The target is Rus, a Holliday junction resolvase from an uncultured Caudovirales phage; the sequence here may be just one domain of it. The site is a helix face bearing an exposed tryptophan, together with a neighbouring strand and loops.

Target sequence: MNKKFSVIKVLGKPEPQGSSRAFVVNGKPIITSANKNLKPWRTVVEWEARSQWQGEKPLDGAIQVSLDFRLHKPKSVKRDVPTVKPDLDKMIRSVLDALTAAHVWHDDAQVWAVDATKQYADEDHPEGVIIRIGAL

Starting 94-residue minibinder: MRKFILKLKGSEAYIELDNGTQIPMLPYEDEKDNYEYLVNLNLQLDKLYLTYYKMDIKTGKVKSKTYKFDVKGVKNKTIKLKDKDFGEAILIIQ

A model of the two together, with the target as the first chain:
């Protein structure tokens, strides 16, 4: 049986599960960079996955996932790879929860293998995550 | 920091983005069309990505569309967006 391979690309700032705040001011939404890190990231991942998984059944059986996170590189940073928060394991958790909510699979217990990296975004790899999903 | 105004469904959002940030706007529900909407903006190296999502409330099925704009050196420009699935929106680059 051939392995099914799917790729989902999500733009946005990856966030760990459980951190966020949002505000609405004076009947008009006013959004600043200071308040943008709410669980909206997990919602964006879920809705992008729902869009891409439209017409597909949730995967059965054993699932392998690869996650390529891209983070914004501040100008003051000299190192080529991120060694600061957010923690990679918490970013993985957030994406897996979003994929479960999007019905890509039935339960994240089906995921038997995960590989993941965090790297800086560049012109060819905008901030976000590339999700590669393989079913046995 | 760049500044934008997004006019959508009779509302206005005033948006300030640093490079490499995103602003997910909260879901907006239109009672007449039974859809929820999500808008995600991301500014990367003077490229503005606007992703518009539409979810059918009854089925949970989502459609999406991503617009990409080069905003380098652009000021005081109004862009009208029109789409069969997403309707009309106005993006003002300040």
């Amino acid at each position: 049986m051939n392995k099914k391979f799917s790729v989902i690309k999500v733009l946005g700032k990856p966030e760990p599960q459980g951190s966020s705040r949002a505000f609405v001011v004076n009947g008009k939404p006013i959004i600043t960079s200071a308040n943008k890190n709410l669980k909206p990231w997990r919602t964006v991942v879920e809705w992008e996955a729902r869009s891409q998984w439209q017409g597909e059944k949730p995967l059965d059986g054993a699932i392998q996932v690869s996650l390529d996170f891209r983070l914004h590189k501040p100008k003051s940073v000299k190192r080529d790879v991120p060694t600061v928060k957010p923690d990679l394991d918490k970013m993985i958790r957030s994406v897996l929860d979003a994929l479960t909510a999007a019905h890509v699979w039935h339960d994240d217990a089906q995921v038997w293998a995960v590989d993941a990296t965090k790297q800086y975004a560049d012109e060819d790899h905008p901030e976000g995550v590339i999700i590669r999903i393989g079913a046995l | 920091m760049r500044k934008f105004i997004l006019k959508l469904k009779g509302s206005e959002a005033y948006i300030e983005l640093d490079n490499g940030t995103q602003i997910p706007m909260l879901p907006y529900e239109d009672e007449k069309d039974n859809y929820e909407y999500l808008v995600n903006l991301n500014l990367q190296l003077d490229k503005l990505y606007l992703t518009y999502y539409k979810m059918d409330i009854k089925t949970g099925k989502v459609k999406s569309k991503t617009y990409k704009f080069d905003v380098k050196g652009v000021k005081n420009k109004t862009i009208k967006l029109k789409d069969k699935d997403f309707g009309e929106a106005i993006l003002i680059i300040q």

All structures and binding outcomes here are predicted, and none is measured. Mutations are always in the binder, and the residues they contact are the target's. Each step is built on and compared with the reference, meaning the best design so far.

Step 1 is Leu38Ser and Asn40Asp. Leu38 rests against target Val44 and Trp47, while Asn40 touches Val44 and hydrogen-bonds to the Leu11 backbone. When these are applied, contact with the target should weaken sharply. No reliable pose emerges, and the start remains the reference. Putting a hydroxyl and a charge against a greasy patch is a plausible cause.

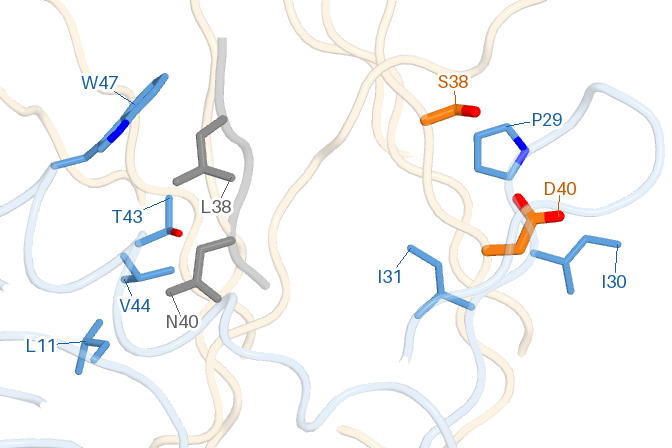
Leu38Ser and Asn40Asp laid onto the earlier pose near target Leu11, Val44 and Trp47, with old side chains gray, new ones orange and target residues blue. The close-ups each come from a single predicted structure, whose polar contacts are dashed; only those that persist from model to model count as bonds in the text.

Step 2 is Ile23Val and Gln44Phe. Ile23 grazes target Ile31, and Gln44 lies on Pro126. With both in place, predicted binding is stronger, so they carry forward. Phe44 spreads across target Ala121, Asp122 and Pro126, while Val23 only brushes Ser20. A flat ring against a proline-containing loop probably outweighs the lost salt bridge from binder Lys47 to target Glu123, though neither mutation is tested alone.

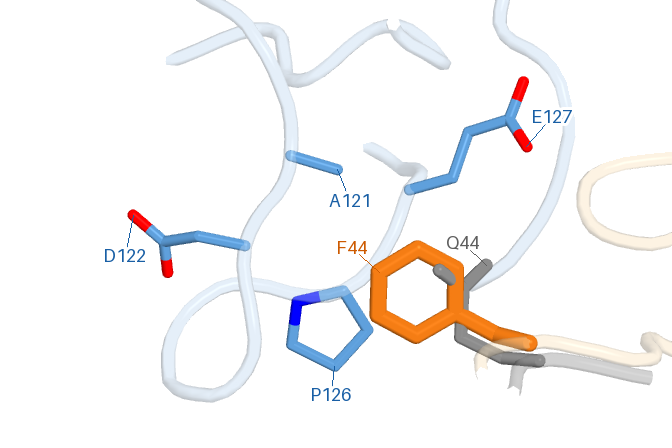
Gln44Phe beside target Ala121, Asp122, Pro126 and Glu127.

Step 3 is Phe44Ile and Val62Ser. Phe44 covers that loop, and Val62 sits against target Trp47, Arg50 and Ser51 on the helix. The binder's modelled hold loosens greatly, leaving no dependable pose. Both mutations remove nonpolar surface, which may undermine two separate anchors.

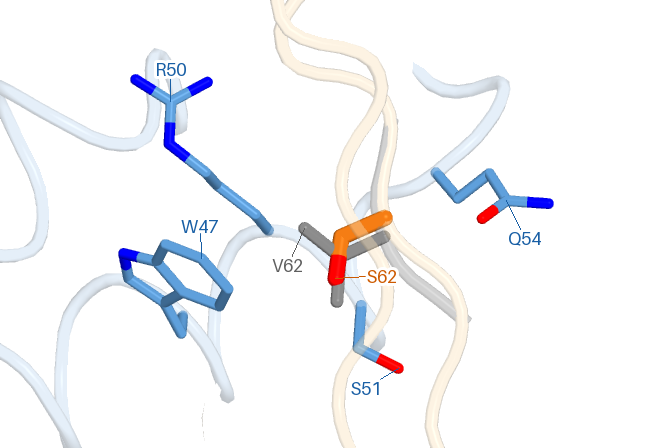
Val62Ser beside target Trp47, Arg50, Ser51 and Gln54.

Step 4 is Gly20Asp, Gln22Gly, Asn40Lys and Met55Ile. Gly20 skims target Lys13, His72 and Glu127; Gln22 contacts Gly12 and bonds to the Lys13 backbone; Asn40 meets Val44; and Met55 lies on Trp47 and Arg50. If these were made, binding would probably be badly compromised. The binder cannot be placed with confidence, so the new charges are only suspects.

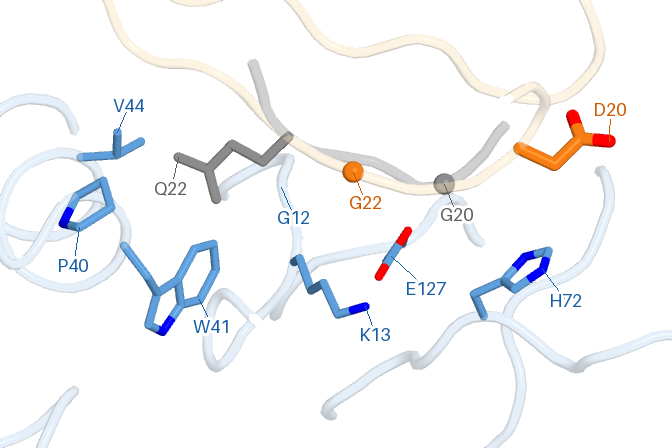
Gln22Gly and Gly20Asp laid onto the earlier pose near target Gly12, Lys13, His72 and Glu127.

Step 5 is Asn19Lys, Asn42Gln, Phe44Arg and Tyr53Gln. Asn19 grazes target His72, Asn42 touches Leu11, and Phe44 covers the Pro126 loop. Tyr53 leans on target Trp47 and Glu48, hydrogen-bonding to the latter. This variant's engagement likely fades severely, and no convincing pose appears. Trading two aromatic rings for flexible polar chains may be responsible.

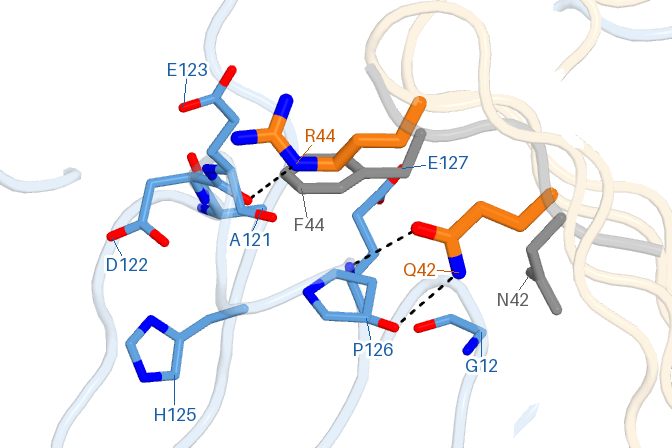
Phe44Arg and Asn42Gln near target Gly12, Asp122, Pro126 and Glu127.

Step 6 is Tyr49Leu, at a strand position facing target Leu11. When it is applied, contact should weaken. Leu49 still reaches Leu11, so I infer that a broad ring fills this space, or supports the binder's sheet, better than a branched chain does.

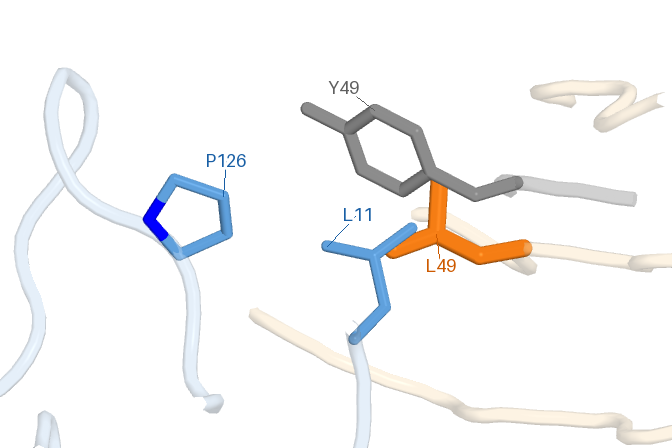
Tyr49Leu with target Leu11 and Pro126.

Step 7 is Tyr28Trp, Asn42Phe, Val62Ile and Ser64Thr. Tyr28 contacts target Lys28, Asn42 meets Leu11, Val62 sits on the helix, and Ser64 hydrogen-bonds to Ser51. With these in place, computed binding is far weaker than the reference's. Trp28 merely brushes target Pro29, Phe42 covers Leu11 and Gly12, and Thr64 keeps its bond. Ile62 gains a backbone bond to target Gln54 but leaves Trp47, and binder Gly60 loses its backbone bond to Arg50. Extra bulk may unseat this strand, though the mutations cannot be separated.

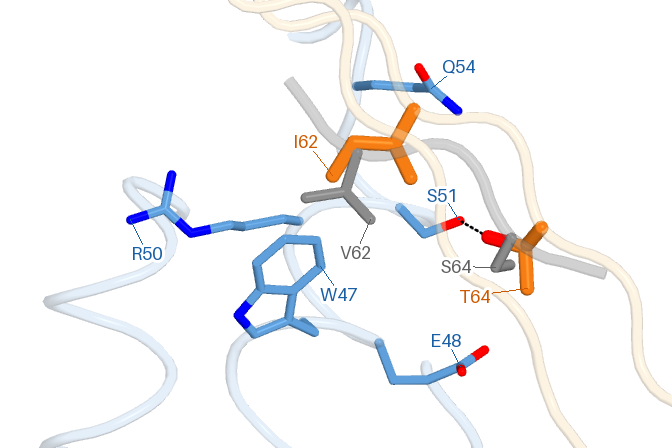
Val62Ile and Ser64Thr near target Trp47, Arg50, Ser51 and Gln54.

Step 8 is Tyr37Asp, Phe44Tyr, Tyr49Phe and Ser64Thr. The old residues respectively graze target Trp47, cover the Pro126 loop, touch Leu11 and bond to Ser51. With this set, the predicted hold loosens. Asp37 stays marginal, Tyr44 moves to target His72 and Glu127, Phe49 has no consistent partner, and Thr64 loses the hydrogen bond. The added hydroxyl may draw ring 44 out of its seat, but that is one loss among several.

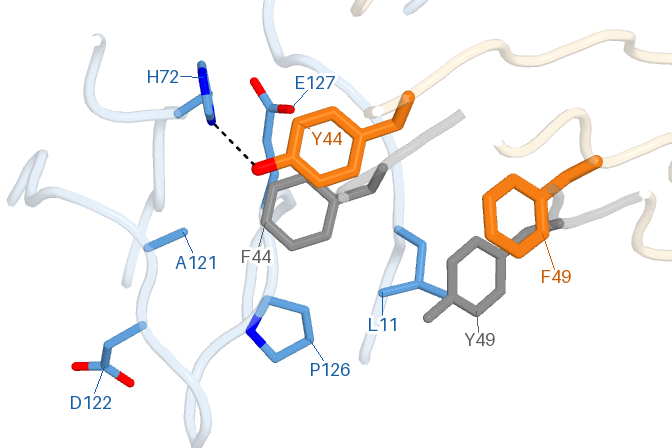
Phe44Tyr and Tyr49Phe near target Leu11, His72, Pro126 and Glu127.

Step 9 is Gly20Ala, Leu26Ala, Glu36Leu and Tyr53Phe. Gly20 is peripheral, Leu26 skims target Ile31, and Glu36 and Tyr53 both lie against Trp47, with Tyr53 also bonding to Glu48. If these were made, binding would probably suffer heavily. Ala20 remains peripheral, Ala26 settles on target Ile31, and Leu36 and Phe53 retain their packing. Phenylalanine cannot make the bond to Glu48, a reasonable but unproven explanation.

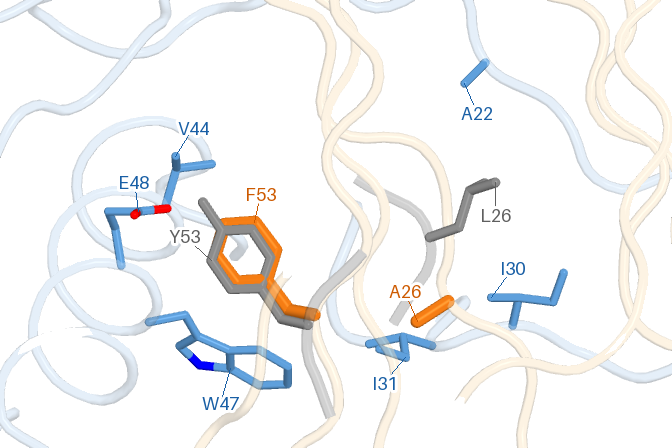
Tyr53Phe and Leu26Ala near target Ile31, Trp47 and Glu48.

Step 10 is Tyr14Arg and Val62Thr. Tyr14 rests on target Phe23 and Val25, and Val62 on Trp47, Arg50 and Ser51. This variant's engagement likely fades. Arg14 keeps target Val25 and pairs backbones with Phe23, but Thr62 loses Trp47, and binder Gly60 again lets go of Arg50. Threonine is about valine's size, so polarity beside the indole may be the trouble.

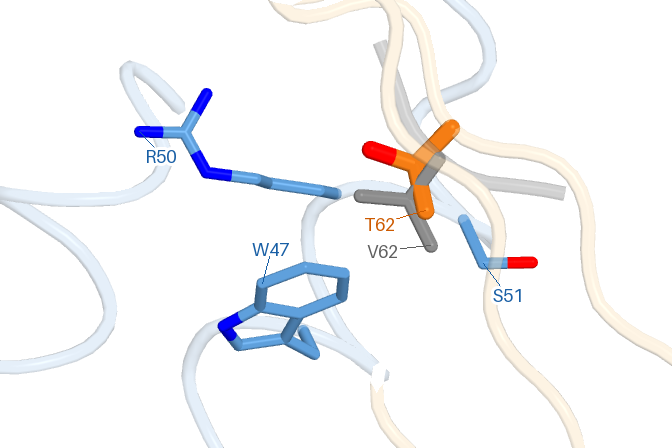
Val62Thr with target Trp47, Arg50 and Ser51.

Step 11 is Gly10Val, Tyr14Leu, Leu38Phe and Val62Ala. Gly10 grazes target Asn26, Tyr14 contacts Phe23 and Val25, and Leu38 and Val62 both press on Trp47. When these are applied, contact should weaken drastically. There is no trustworthy pose to inspect, but enlarging one of the tryptophan's partners while shrinking another could spoil the fit.

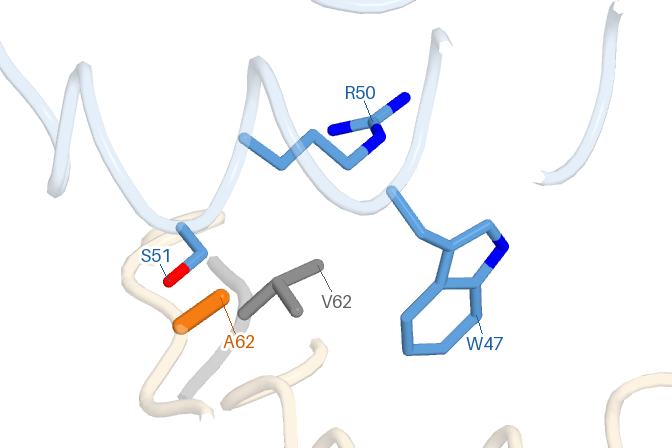
Val62Ala with target Trp47, Arg50 and Ser51.

Step 12, still built on the step 2 design, is Leu26Tyr, Asn42Leu, Tyr49Phe and Lys63His. Asn42 and Tyr49 touch target Leu11, while Leu26 and Lys63 only brush Ile31 and Ser51. With all four in place, predicted binding is stronger, and this becomes the reference. The pose shifts: Leu42 contacts target Leu11 and Glu127, Phe49 stays on Leu11, and binder Asn40 bonds to that leucine's backbone. Tyr26 and His63 make little or no contact, so a more hydrophobic cover for target Leu11 is my best guess.

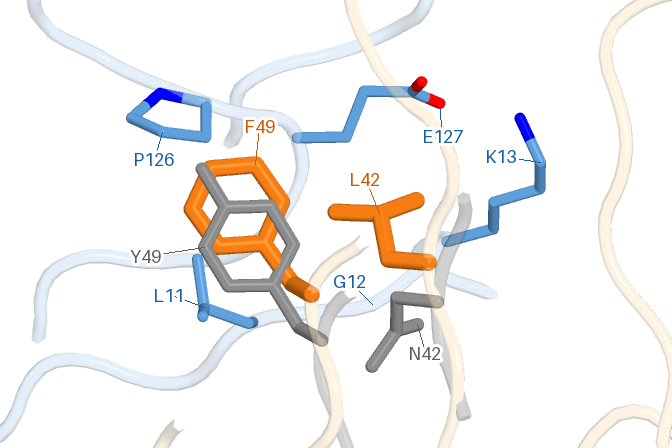
Asn42Leu and Tyr49Phe near target Leu11, Lys13, Pro126 and Glu127.

Step 13 is Arg2Ala, in a loop with no lasting target contact. With it, the computed hold loosens. Ala2 makes no steady contact either, yet the pose moves. The contacts do not explain this result.

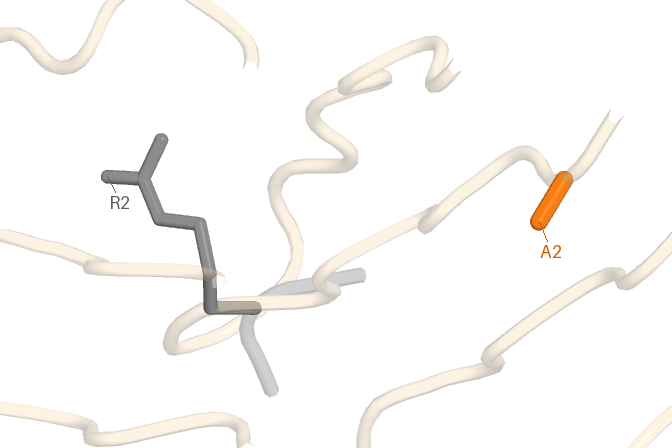
Arg2Ala with the old binder laid onto the new pose and no target residue close enough to draw.

Step 14 is Met25Phe, on a strand lying against target Pro40, Thr43 and Val44. If it were made, binding would probably improve, so it joins the reference. Phe25 keeps the same partners, although binder Asn40 loses its bond to the target Leu11 backbone. A rigid ring likely covers this end of the helix more fully than flexible methionine and gives up less freedom on binding.

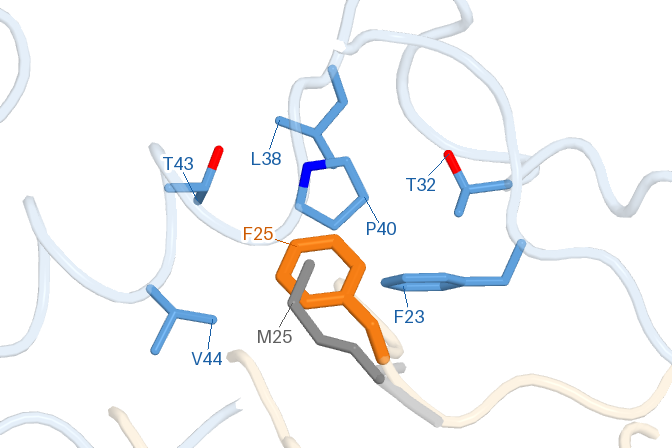
Met25Phe beside target Pro40, Thr43 and Val44.

Step 15 is Tyr14Leu, Pro24Ala, Glu36Met and Thr51Ala. Tyr14 and Pro24 now have no regular partners, Glu36 lies on target Trp47, and Thr51 grazes Leu11 and Glu48. This variant's engagement likely drops steeply. In a shifted pose, Met36 keeps target Trp47, Leu14 and Ala51 touch little or nothing, and Ala24 pairs backbones with Lys39. Binder Phe25 leaves its helix patch, perhaps because the proline had held it in position.

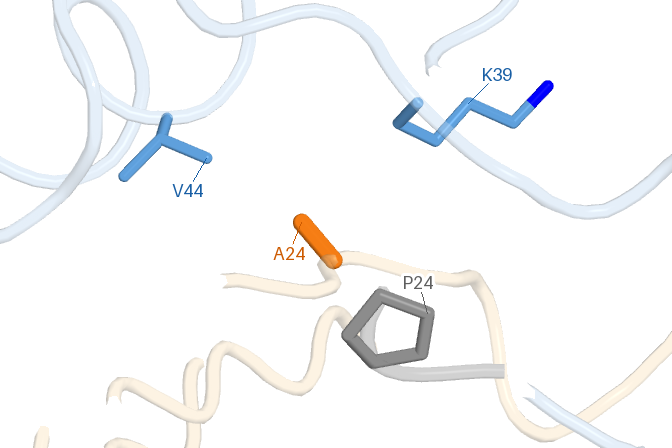
Pro24Ala near target Lys39 and Val44, with the old binder laid onto the new pose.

Step 16 is Asn40Gln and Met55Lys. Asn40 touches target Val44, and Met55 touches Trp47. When these are applied, contact should weaken greatly. Gln40 keeps target Val44 and bonds to the Leu11 backbone, while Lys55 stays on Trp47 but brings its positive charge near Arg50. The pose moves and binder Phe25 again loses its patch, with charge repulsion a plausible trigger.

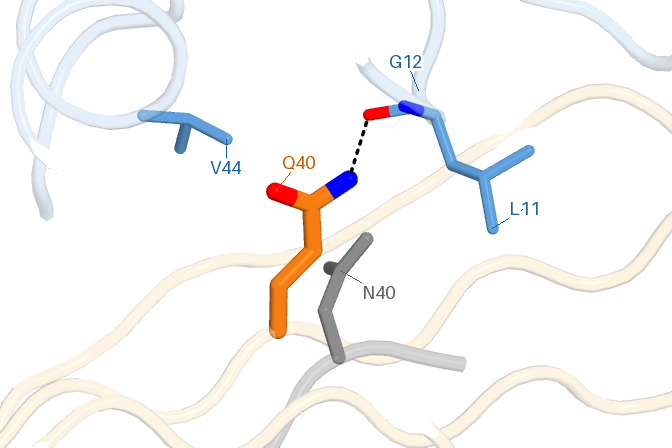
Asn40Gln with target Leu11, Gly12 and Val44.

The best design overall comes from step 14 and is predicted to bind far better than the start, with a confidently modelled interface. It carries Ile23Val, Met25Phe, Leu26Tyr, Asn42Leu, Gln44Phe, Tyr49Phe and Lys63His.

Final sequence: MRKFILKLKGSEAYIELDNGTQVPFYPYEDEKDNYEYLVNLLLFLDKLFLTYYKMDIKTGKVHSKTYKFDVKGVKNKTIKLKDKDFGEAILIIQ

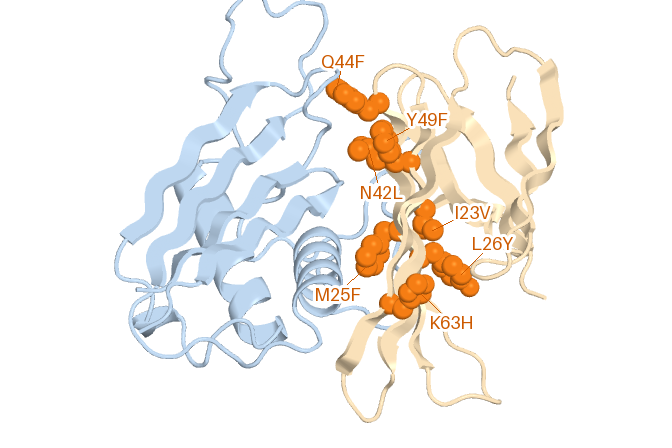
The whole final complex, with the target pale blue, the binder pale orange and side chains that differ from the start as orange spheres.

The predictions favor a binder whose strands lay well-fitted nonpolar side chains across the site. That means phenylalanine at binder position 25 for target Pro40, Thr43 and Val44, phenylalanine at 44 for the Pro126 loop, and leucine at 42 plus an aromatic ring at 49 for Leu11. Around target Trp47, they favor keeping binder Glu36, Leu38, Tyr53, Met55 and Val62, edged by hydrogen bonds from Tyr53, the Gly60 backbone and Ser64 to target Glu48, Arg50 and Ser51 respectively.

Among these positions only 25 and 49 are tested singly, so the rest is more tentative. The predictions argue against leucine at 49, polar or resized replacements at 38 and 62, giving up Phe44 or the Tyr53 hydroxyl, and positive charge near target Arg50. They also favor keeping binder Arg2, and possibly Pro24, even though neither steadily touches the target.